Student: What surface does the binder cover on this target, a YtkA-like domain-containing protein from Gemmatimonadota?

Target: MTNRLPRGGRTLAATILGGALLAACGAAPRADITLRSDHFEFRVSSDPSPPRAREPIIYTVTVLDRNTRQLVDNGEGQIYATSIDRVNKYDSFTPGREAGTYTARLSYTTAGDWALGMRFRPDSTKPLEKVEWTQTVRAERPISERPAH

Starting antibody Fv: VH: QVQLVQSGAEVKKPGASVKVSCRASGYTFTDHTISWVRQAPGQGLEWMGWIEPEYGFIDYSQKLQGRVTMTTDTSTNTVYMELRTLQSDDTAVYYCARGGESLIGISFGDGFDVWGQGTTVTVSS VL: DVVMTQSPLSLPVTLGQPASISCRSSQSLLHKNRKTYLNWFQQGPGQSPRRLIYKVSKRSSGVPDRFSGSGSGTDFTLKISRVEAEDVGVYYCMQELGSTYTFGGGTKVEIK

A model of the two together, with the target as the first chain:
Amino acid sequence: MTNRLPRGGRTLAATILGGALLAACGAAPRADITLRSDHFEFRVSSDPSPPRAREPIIYTVTVLDRNTRQLVDNGEGQIYATSIDRVNKYDSFTPGREAGTYTARLSYTTAGDWALGMRFRPDSTKPLEKVEWTQTVRAERPISERPAH
Amino acid sequence: QVQLVQSGAEVKKPGASVKVSCRASGYTFTDHTISWVRQAPGQGLEWMGWIEPEYGFIDYSQKLQGRVTMTTDTSTNTVYMELRTLQSDDTAVYYCARGGESLIGISFGDGFDVWGQGTTVTVSS
Amino acid sequence: DVVMTQSPLSLPVTLGQPASISCRSSQSLLHKNRKTYLNWFQQGPGQSPRRLIYKVSKRSSGVPDRFSGSGSGTDFTLKISRVEAEDVGVYYCMQELGSTYTFGGGTKVEIK
């Protein structure tokens, strides 16, 4: 599959300017957090950022091969979150509009710290690789202050 | 080398409970769900539910919700399925089967690659 | 719940001839990741089920290439290009799409 230039509104303009020279094939957008497994780098952002309770949260995940720095397209993965009260949220990756980019949606029931993780593989012949982190989820906003959907 | 070995046959009276075990070996136990599937004599396969052993996520078939409980023991790599309030139509062979790699039970569509040998449960008065 | 309907229920076949089994789901089995979660199993007499095919068309390890799967959306087919004696048994399709799974009712393949 042809790799497309990254889109995503926060493509690092400074990085693009630094590599303005067409860059940056394989460059990933700026991320709220970067995570690494044995073979992959995950660049993760959310909308809203930081996430808030009782609002839909859209995660965008860009996956790169750690050695080649190439985007990993056509993979499969999932994101999950568990609260201290053992409430579980999860979603499977949907292919994003850009190559190597995936989206998922979570909706947290409570504010506070949640244990997050992702599992990913580039195809069904490969093992899943896992990354985990803690996500602080902020209190819900009044409805009048939320983004329109 | 991946194996699922189940406990032996059981005979029960109506109203009792049965607890069947499924011991896993040859793979990292916490990386895969385990499903239970039963087959009444002369009938097809009926999925009962799955359990994810690292976080304890579970889902049961709607038909059995409220009567079935699945648990794990990660120290022995064993899954248990308990079916309560048995009736004669619960007479079946009960199989465990390994799900695909998943920490939270969400399938990637490649599960059920390894099955246990089956456990016959007979419910008779 | 997703209902899985197989046809025919019984399929007598002649050795060496092709066989075809149909499976229909009550809703699309296409996952949001663009993959389709339809599996096929074989159960020989007195045996545990064995997975033949997953994700519509991918053969499990050790499954002969005379078995093939096809289909999309709600309509799926398992084909055996040349039936052999060891192919007798009951064949099941299964959906693995949601958090709960369902099998088809089964198709019994027997030699004429």
């Amino acid at each position: 599959m042809t790799n497309r230039l990254p889109r995503g509104g926060r493509t690092l303009a400074a990085t693009i300017l630094g590599g303005a020279l067409l860059a940056a094939c394989g460059a990933a957008p700026r991320a709220d957090i970067t995570l690494r497994s044995d073979h992959f780098e995950f660049r993760v952002s959310s909308d809203p950022s930081p996430p808030r309770a009782r609002e839909p949260i859209i995660y965008t995940v860009t996956v790169l091969d750690r050695n080649t720095r190439q985007l990993v397209d056509n993979g499969e993965g999932q994101i999950y979150a568990t609260s201290i009260d053992r409430v579980n949220k999860y979603d499977s990756f949907t292919p994003g509009r850009e190559a190597g980019t995936y989206t998922a949606r979570l909706s947290y029931t409570t504010a506070g710290d949640w244990a997050l993780g992702m599992r990913f593989r580039p195809d069904s012949t490969k093992p899943l690789e896992k990354v985990e982190w803690t996500q602080t989820v902020r209190a819900e906003r009044p409805i009048s202050e939320r983004p329109a959907h | 080398q991946v194996q699922l070995v189940q406990s032996g046959a059981e005979v029960k009276k109506p109203g009792a409970s049965v607890k069947v075990s499924c011991r896993a070996s040859g793979y990292t136990f916490t990386d895969h769900t385990i499903s239970w599937v039963r087959q009444a004599p002369g009938q097809g396969l009926e999925w009962m539910g799955w359990i994810e052993p690292e976080y304890g996520f579970i889902d049961y078939s709607q038909k059995l919700q409220g009567r079935v409980t699945m648990t794990t023991d990660t120290s022995t790599n064993t899954v248990y399925m308990e079916l309560r309030t048995l009736q004669s139509d619960d007479t079946a062979v009960y199989y465990c089967a390994r799900g695909g790699e998943s920490l939270i039970g969400i399938s990637f569509g490649d599960g059920f690659d390894v099955w246990g040998q089956g456990t016959t449960v007979t419910v008779s008065s | 719940d997703v209902v899985m309907t197989q046809s025919p229920l019984s399929l007598p076949v002649t050795l060496g001839q092709p066989a075809s089994i149909s499976c229909r789901s009550s809703q699309s089995l296409l996952h949001k990741n663009r993959k389709t979660y339809l599996n096929w199993f074989q159960q020989g007499p007195g045996q545990s089920p064995r997975r033949l095919i997953y994700k519509v068309s991918k053969r499990s390890s050790g499954v002969p290439d005379r078995f093939s799967g096809s289909g999309s959306g709600t309509d799926f087919t398992l084909k055996i290009s040349r039936v052999e004696a060891e192919d007798v048994g009951v064949y099941y399709c299964m959906q693995e799409l949601g958090s709960t799974y369902t099998f088809g009712g089964g198709t019994k393949v027997e030699i004429k």

Tutor: It covers several strands and their adjoining loops, mixing charged, aromatic and aliphatic side chains. H: and L: mark the binder's heavy and light chains, target residues have no prefix, and numbering is sequential along each chain. All structures and binding effects here are computed, not measured.

Student: H:Glu101 packs on Leu128 and hydrogen-bonds to its backbone, H:Ile104 touches Tyr80 and Tyr90, and L:Lys55 salt-bridges Glu76. Do H:E101G, H:I104D and L:K55R together raise, lower or preserve binding?

Tutor: They lower predicted binding sharply, leaving no reliable pose. Removing a side chain and putting charge against aromatic rings could both hurt, but this candidate cannot separate the causes.

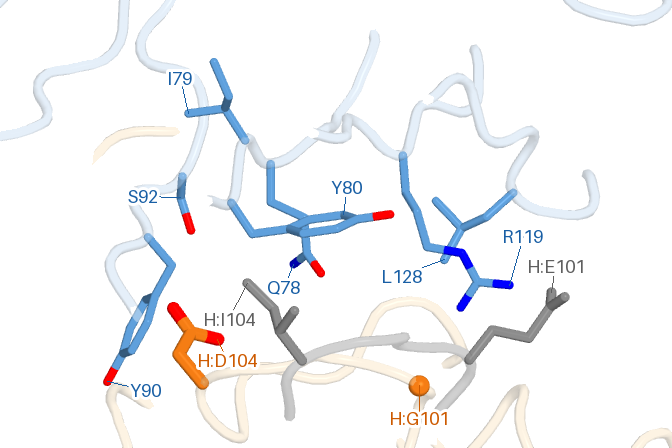
H:I104D and H:E101G overlaid on the earlier pose near Tyr80, Tyr90 and Leu128, with old side chains gray, new ones orange and target residues blue. The close-ups each come from a single predicted structure, whose polar contacts are dashed; the text follows the consensus of the predictions, so the two can differ.

Student: L:Lys32 salt-bridges Asp91 and touches Ser92 and Thr94. How does L:K32N, with H:E101L at the Leu128 contact, affect affinity?

Tutor: Predicted affinity falls steeply, and the placement is uncertain. Each substitution removes a charged group that bonds to the target, so either may be responsible.

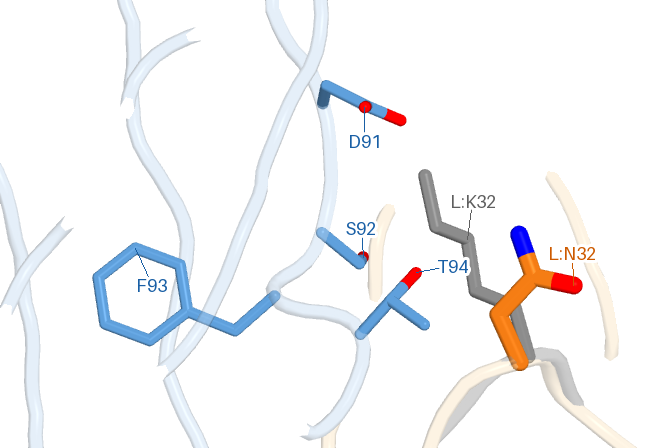
L:K32N overlaid on the earlier pose near Asp91, Ser92 and Thr94.

Student: H:Thr30 has no steady target contact. What does H:T30I do to recognition?

Tutor: Modelled recognition looks essentially the same. Isoleucine makes no lasting contact either, though L:Lys32 loses its hydrogen bond to Ser92. The starting design remains the running best.

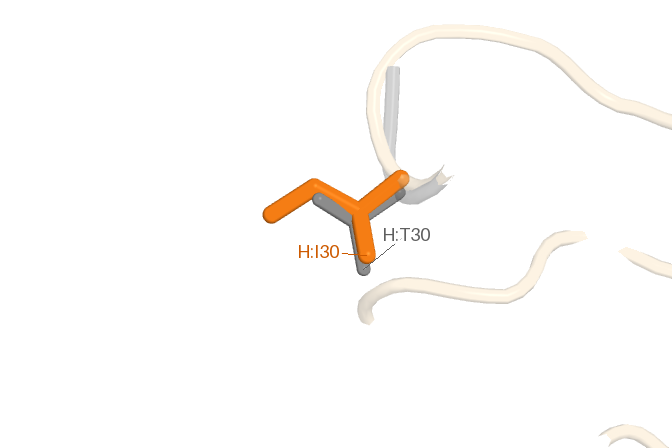
H:T30I, with no target residue close enough to draw.

Student: H:Phe108 rests on Glu76, Gly77, Gln78 and Leu128. Does H:F108N make the binder less sticky?

Tutor: Yes, it is predicted to be less sticky, with no dependable pose. A polar amide probably replaces that nonpolar packing poorly.

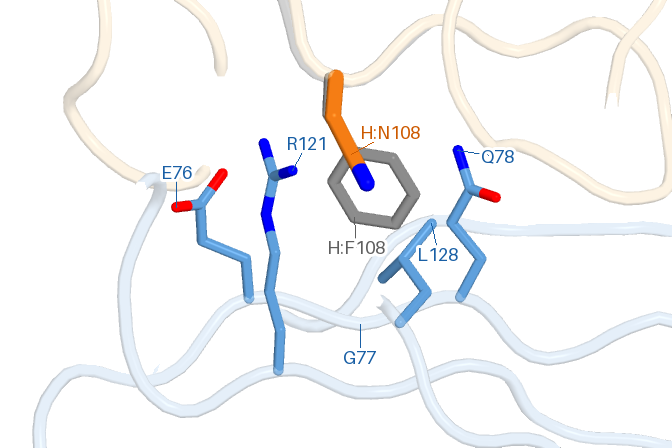
H:F108N near Glu76, Gln78 and Leu128.

Student: H:Tyr55 hydrogen-bonds to Glu132, while H:Ile106 packs on Gln78 and Tyr90 and bonds to Gln78 through its backbone. Is binding gained or reduced with H:Y55F and H:I106G?

Tutor: Much is gained in the prediction, making this the running best. H:Phe55 packs on Arg119, and H:Gly106 has no steady contact. H:Glu101 gains a salt bridge to Arg121 and the H:Ser102 backbone bonds to Arg119, which loses its bridge with H:Asp31. Glycine may let the loop resettle, but neither substitution is isolated.

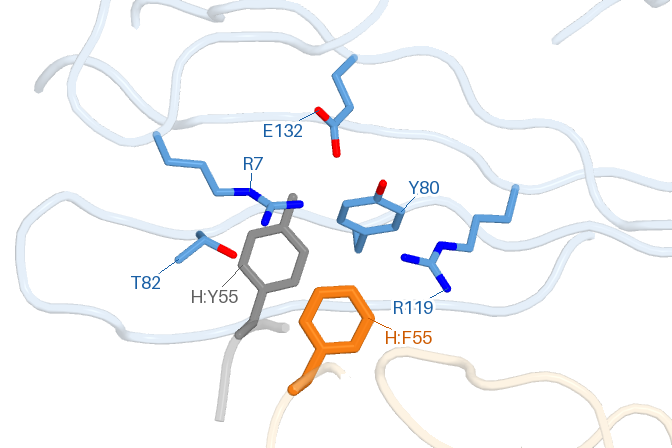
H:Y55F near Tyr80, Arg119 and Glu132.

Student: H:Phe108 now lies against Glu76, Gly77, Arg121 and Leu128, and H:Asp110 salt-bridges Arg121. Are H:F108L and H:D110R predicted to strengthen or weaken binding?

Tutor: They are predicted to weaken it greatly. H:Leu108 touches Glu76 and bonds to Arg121 through its backbone, without packing on Leu128. H:Arg110 bonds to the Ser124 and Lys126 backbones but puts positive charge beside Arg121, so repulsion plausibly contributes.

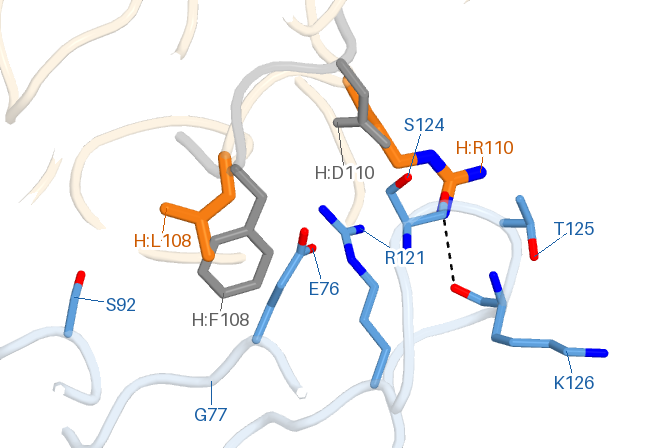
H:F108L and H:D110R near Glu76, Arg121 and Ser124.

Student: H:Leu103 packs on Gln78. Does H:L103P raise, lower or preserve binding?

Tutor: It lowers predicted binding. Proline touches Tyr80 and Arg119 instead, while the H:Phe55 contact with Arg119 and the H:Glu101 salt bridge disappear. Its ring may constrain the loop unfavorably.

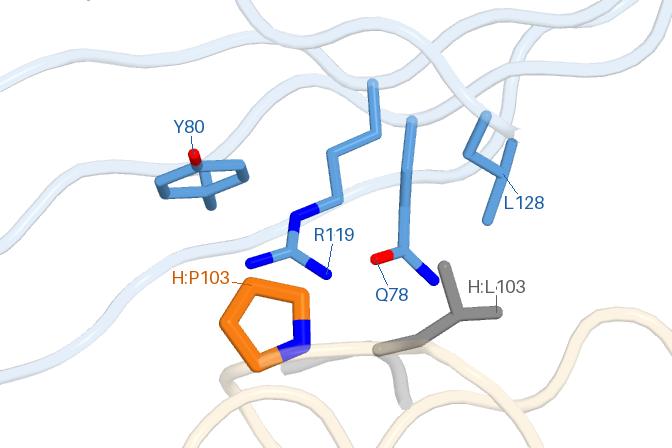
H:L103P near Gln78, Tyr80 and Arg119.

Student: H:Glu101 holds Arg121 and Leu128, and the H:Ser102 backbone bonds to Arg119. What do H:E101R and H:S102K do to affinity?

Tutor: Computed affinity drops heavily, and no convincing pose emerges. The added positive charges probably conflict with those target arginines.

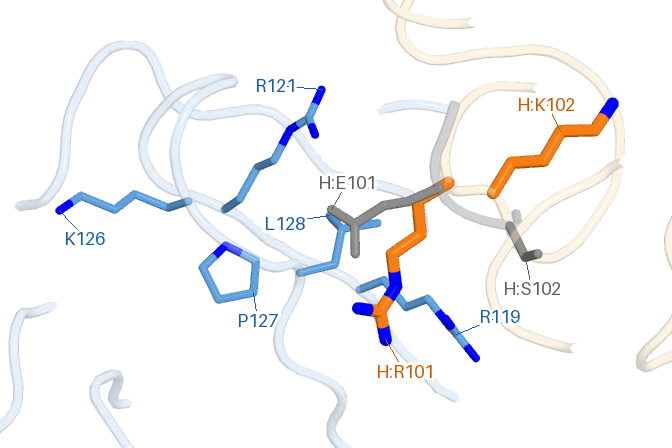
H:E101R and H:S102K near Arg119, Arg121 and Leu128.

Student: How does H:S102N alone, at that Arg119 contact, affect recognition?

Tutor: Predicted recognition is about the same, so the running best stands. H:Phe55 slips off Arg119, but asparagine keeps the backbone bond, which presumably needs no particular side chain.

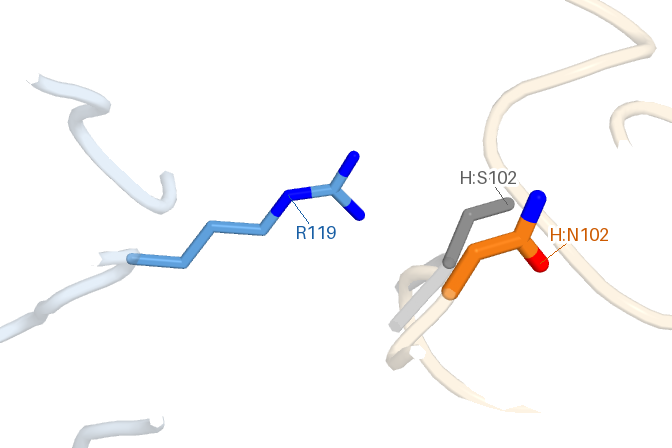
H:S102N beside Arg119.

Student: H:Phe108 still sits against Arg121 and Leu128, and framework residue L:Tyr54 grazes Ser124. Is the binder less sticky with H:F108M and L:Y54N?

Tutor: Yes, far less in the model, which finds no trustworthy pose. Both aromatic rings go at once, and there are no contacts to show which change matters.

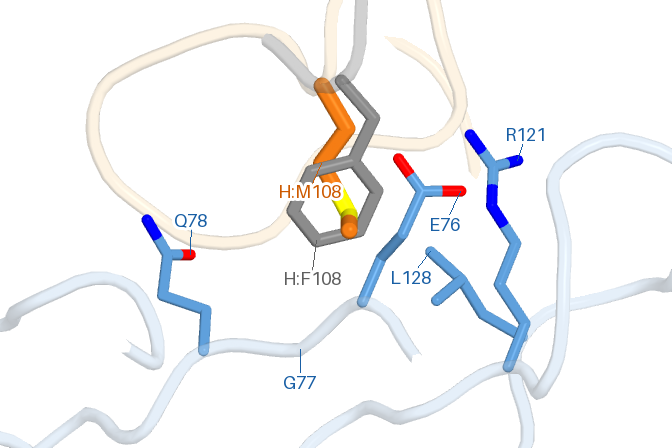
H:F108M near Glu76, Arg121 and Leu128.

Student: H:Phe57 brushes Asn88, H:Ile104 packs on Tyr80 and Tyr90 with a backbone bond to Gln78, and L:Leu97 has no steady contact. Is binding gained or reduced with H:F57Y, H:I104V and L:L97V?

Tutor: It is gained in the prediction, and all three join the running best. H:Tyr57 hydrogen-bonds to Asn88 and packs on Tyr90. H:Val104 keeps the old contacts and adds Asn88, while L:Val97 stays unengaged. Glu76 gains a hydrogen bond from L:Tyr37 but loses its bridge with L:Lys35. The new hydroxyl and smaller nonpolar side chain may fit better, though the credit cannot be divided.

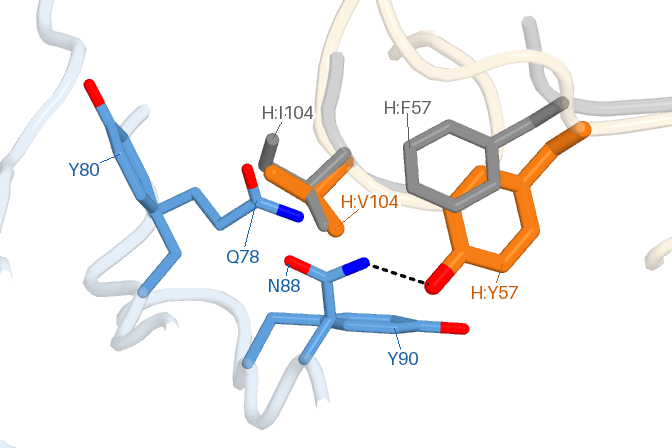
H:I104V and H:F57Y near Tyr80, Asn88 and Tyr90.

Student: Do H:S102T, H:F108Y and L:Y37F strengthen or weaken binding? The old residues hold Arg119, the patch around Leu128, and Glu76, respectively.

Tutor: They are predicted to weaken it considerably. H:Thr102 keeps the backbone bond, and H:Tyr108 bonds to the Gly77 and Gln78 backbones. However, L:Phe37 has no hydroxyl for Glu76, and H:Tyr57 loses its Asn88 bond. Those losses may outweigh the gains.

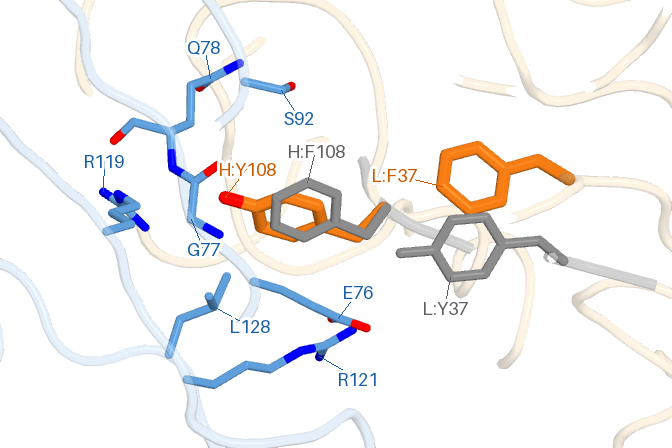
H:F108Y and L:Y37F near Glu76, Gly77 and Gln78.

Student: H:Gly105 only skims Tyr90. Does H:G105P raise, lower or preserve binding?

Tutor: It lowers predicted binding markedly. Proline also just skims Tyr90, but its neighbors shift toward Gln78 and Tyr80, and H:Glu101 loses its Pro127 packing and Leu128 hydrogen bond. The loop probably needs a backbone shape that proline disallows.

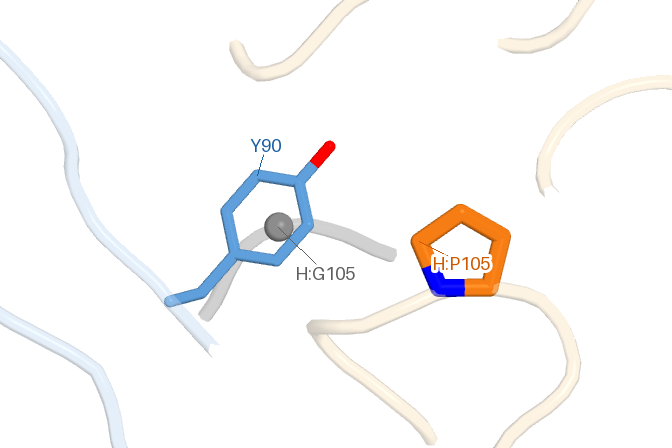
H:G105P near Tyr90, with the old binder overlaid on the new pose.

Student: H:Glu54 salt-bridges Arg119, H:Asp110 bonds to Arg121 and Ser124, and L:Arg34 rests on Pro95. How do H:E54Q, H:D110Y and L:R34I affect affinity?

Tutor: Expected affinity decreases severely, and the pose is unresolved. Stripping acidic partners from the arginines is a plausible cause, but no single substitution can be blamed.

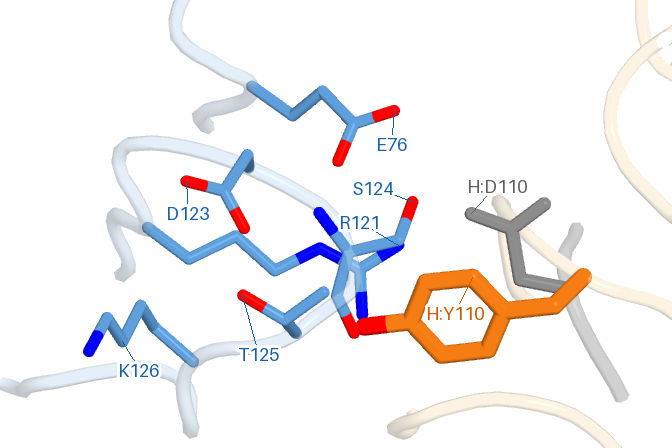
H:D110Y overlaid on the earlier pose near Glu76, Arg121 and Ser124.

Student: H:Phe108 spans Glu76, Gly77, Arg121 and Leu128. What does H:F108V do to recognition?

Tutor: Predicted recognition improves, giving a new running best. Valine keeps the Arg121 and Leu128 packing, and L:Tyr54 settles on Ser124, although H:Glu101 loses its salt bridge. A compact nonpolar group may let the surfaces sit closer, so the ring seems unnecessary.

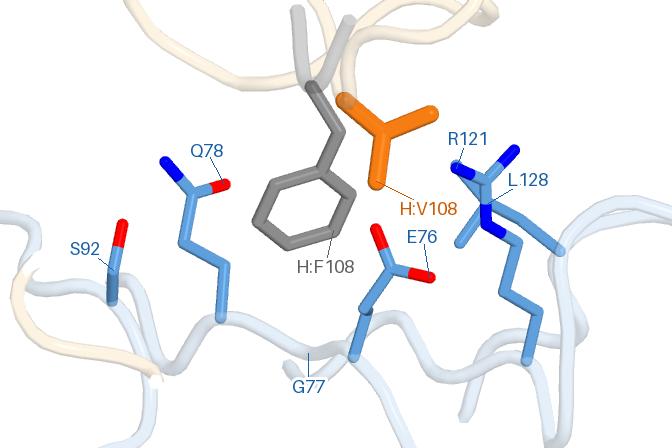
H:F108V near Glu76, Arg121 and Leu128.

Student: H:Glu101 packs on Pro127 and Leu128, still bonding to the latter's backbone, and H:Val108 touches Arg121 and Leu128. Do H:E101L and H:V108T make the binder less sticky?

Tutor: Yes, much less, by prediction. H:Leu101 packs on Arg121 and Leu128 but cannot make that hydrogen bond. H:Thr108 bonds to Arg121 and leaves Leu128. Polar and nonpolar groups have traded places, and either change could be costly.

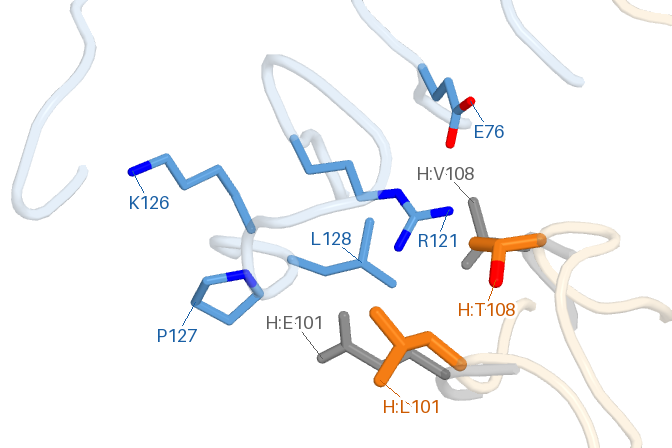
H:E101L and H:V108T near Arg121, Pro127 and Leu128.

Student: H:Glu54 still salt-bridges Arg119. Is binding gained or reduced with H:E54L?

Tutor: Neither; predicted binding is about unchanged, and the running best stays. Leucine hardly reaches Arg119, H:Ser102 loses its bond there, and H:Val108 picks up Glu76. This salt bridge appears dispensable.

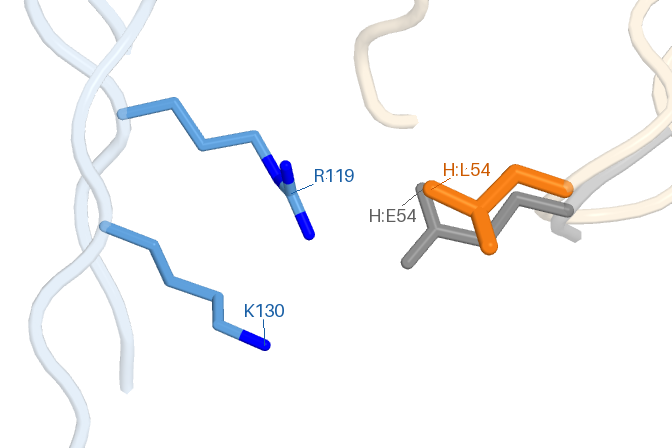
H:E54L near Arg119 and Lys130.

Student: Which design is best overall?

Tutor: The one carrying H:Y55F, H:F57Y, H:I104V, H:I106G, H:F108V and L:L97V. Its predicted binding is far better than the start's, and its modelled interface is confident.

Final design: VH: QVQLVQSGAEVKKPGASVKVSCRASGYTFTDHTISWVRQAPGQGLEWMGWIEPEFGYIDYSQKLQGRVTMTTDTSTNTVYMELRTLQSDDTAVYYCARGGESLVGGSVGDGFDVWGQGTTVTVSS VL: DVVMTQSPLSLPVTLGQPASISCRSSQSLLHKNRKTYLNWFQQGPGQSPRRLIYKVSKRSSGVPDRFSGSGSGTDFTLKISRVEAEDVGVYYCMQEVGSTYTFGGGTKVEIK

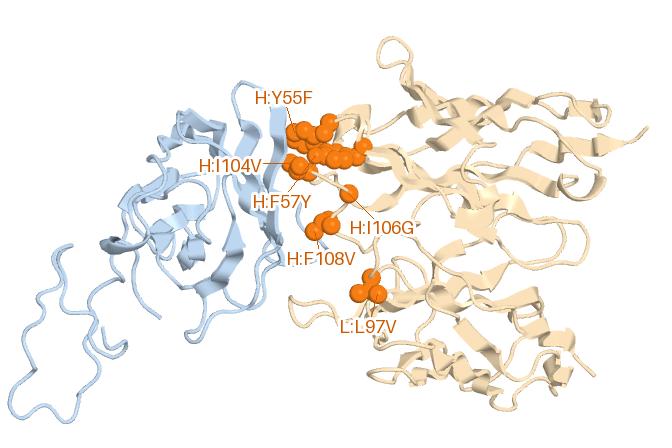
The whole final complex, target pale blue and binder pale orange, with side chains that differ from the start as orange spheres.

Student: What does this target want from a binder?

Tutor: The predictions favor a third heavy-chain loop with compact nonpolar side chains: H:Val104 on Tyr80 and Tyr90, H:Val108 on Arg121 and Leu128, and H:Leu103 on Gln78 and Arg119. Alongside them, they favor H:Glu101 bonding to the Leu128 backbone, H:Asp110 pairing with Arg121, and glycines at H:105 and H:106. Around that loop, H:Phe55 covers Arg119, H:Tyr57 bonds to Asn88, L:Lys32 pairs with Asp91, and L:Tyr37 and L:Lys55 hold Glu76. Many of these preferences rest on combined substitutions, so they remain tentative.

H:30, H:54 and H:102 tolerate the single substitutions tried. The predictions disfavor proline at H:103 or H:105, polar side chains at H:108 and, less certainly, charge at H:104 or added positive charge facing Arg119 and Arg121.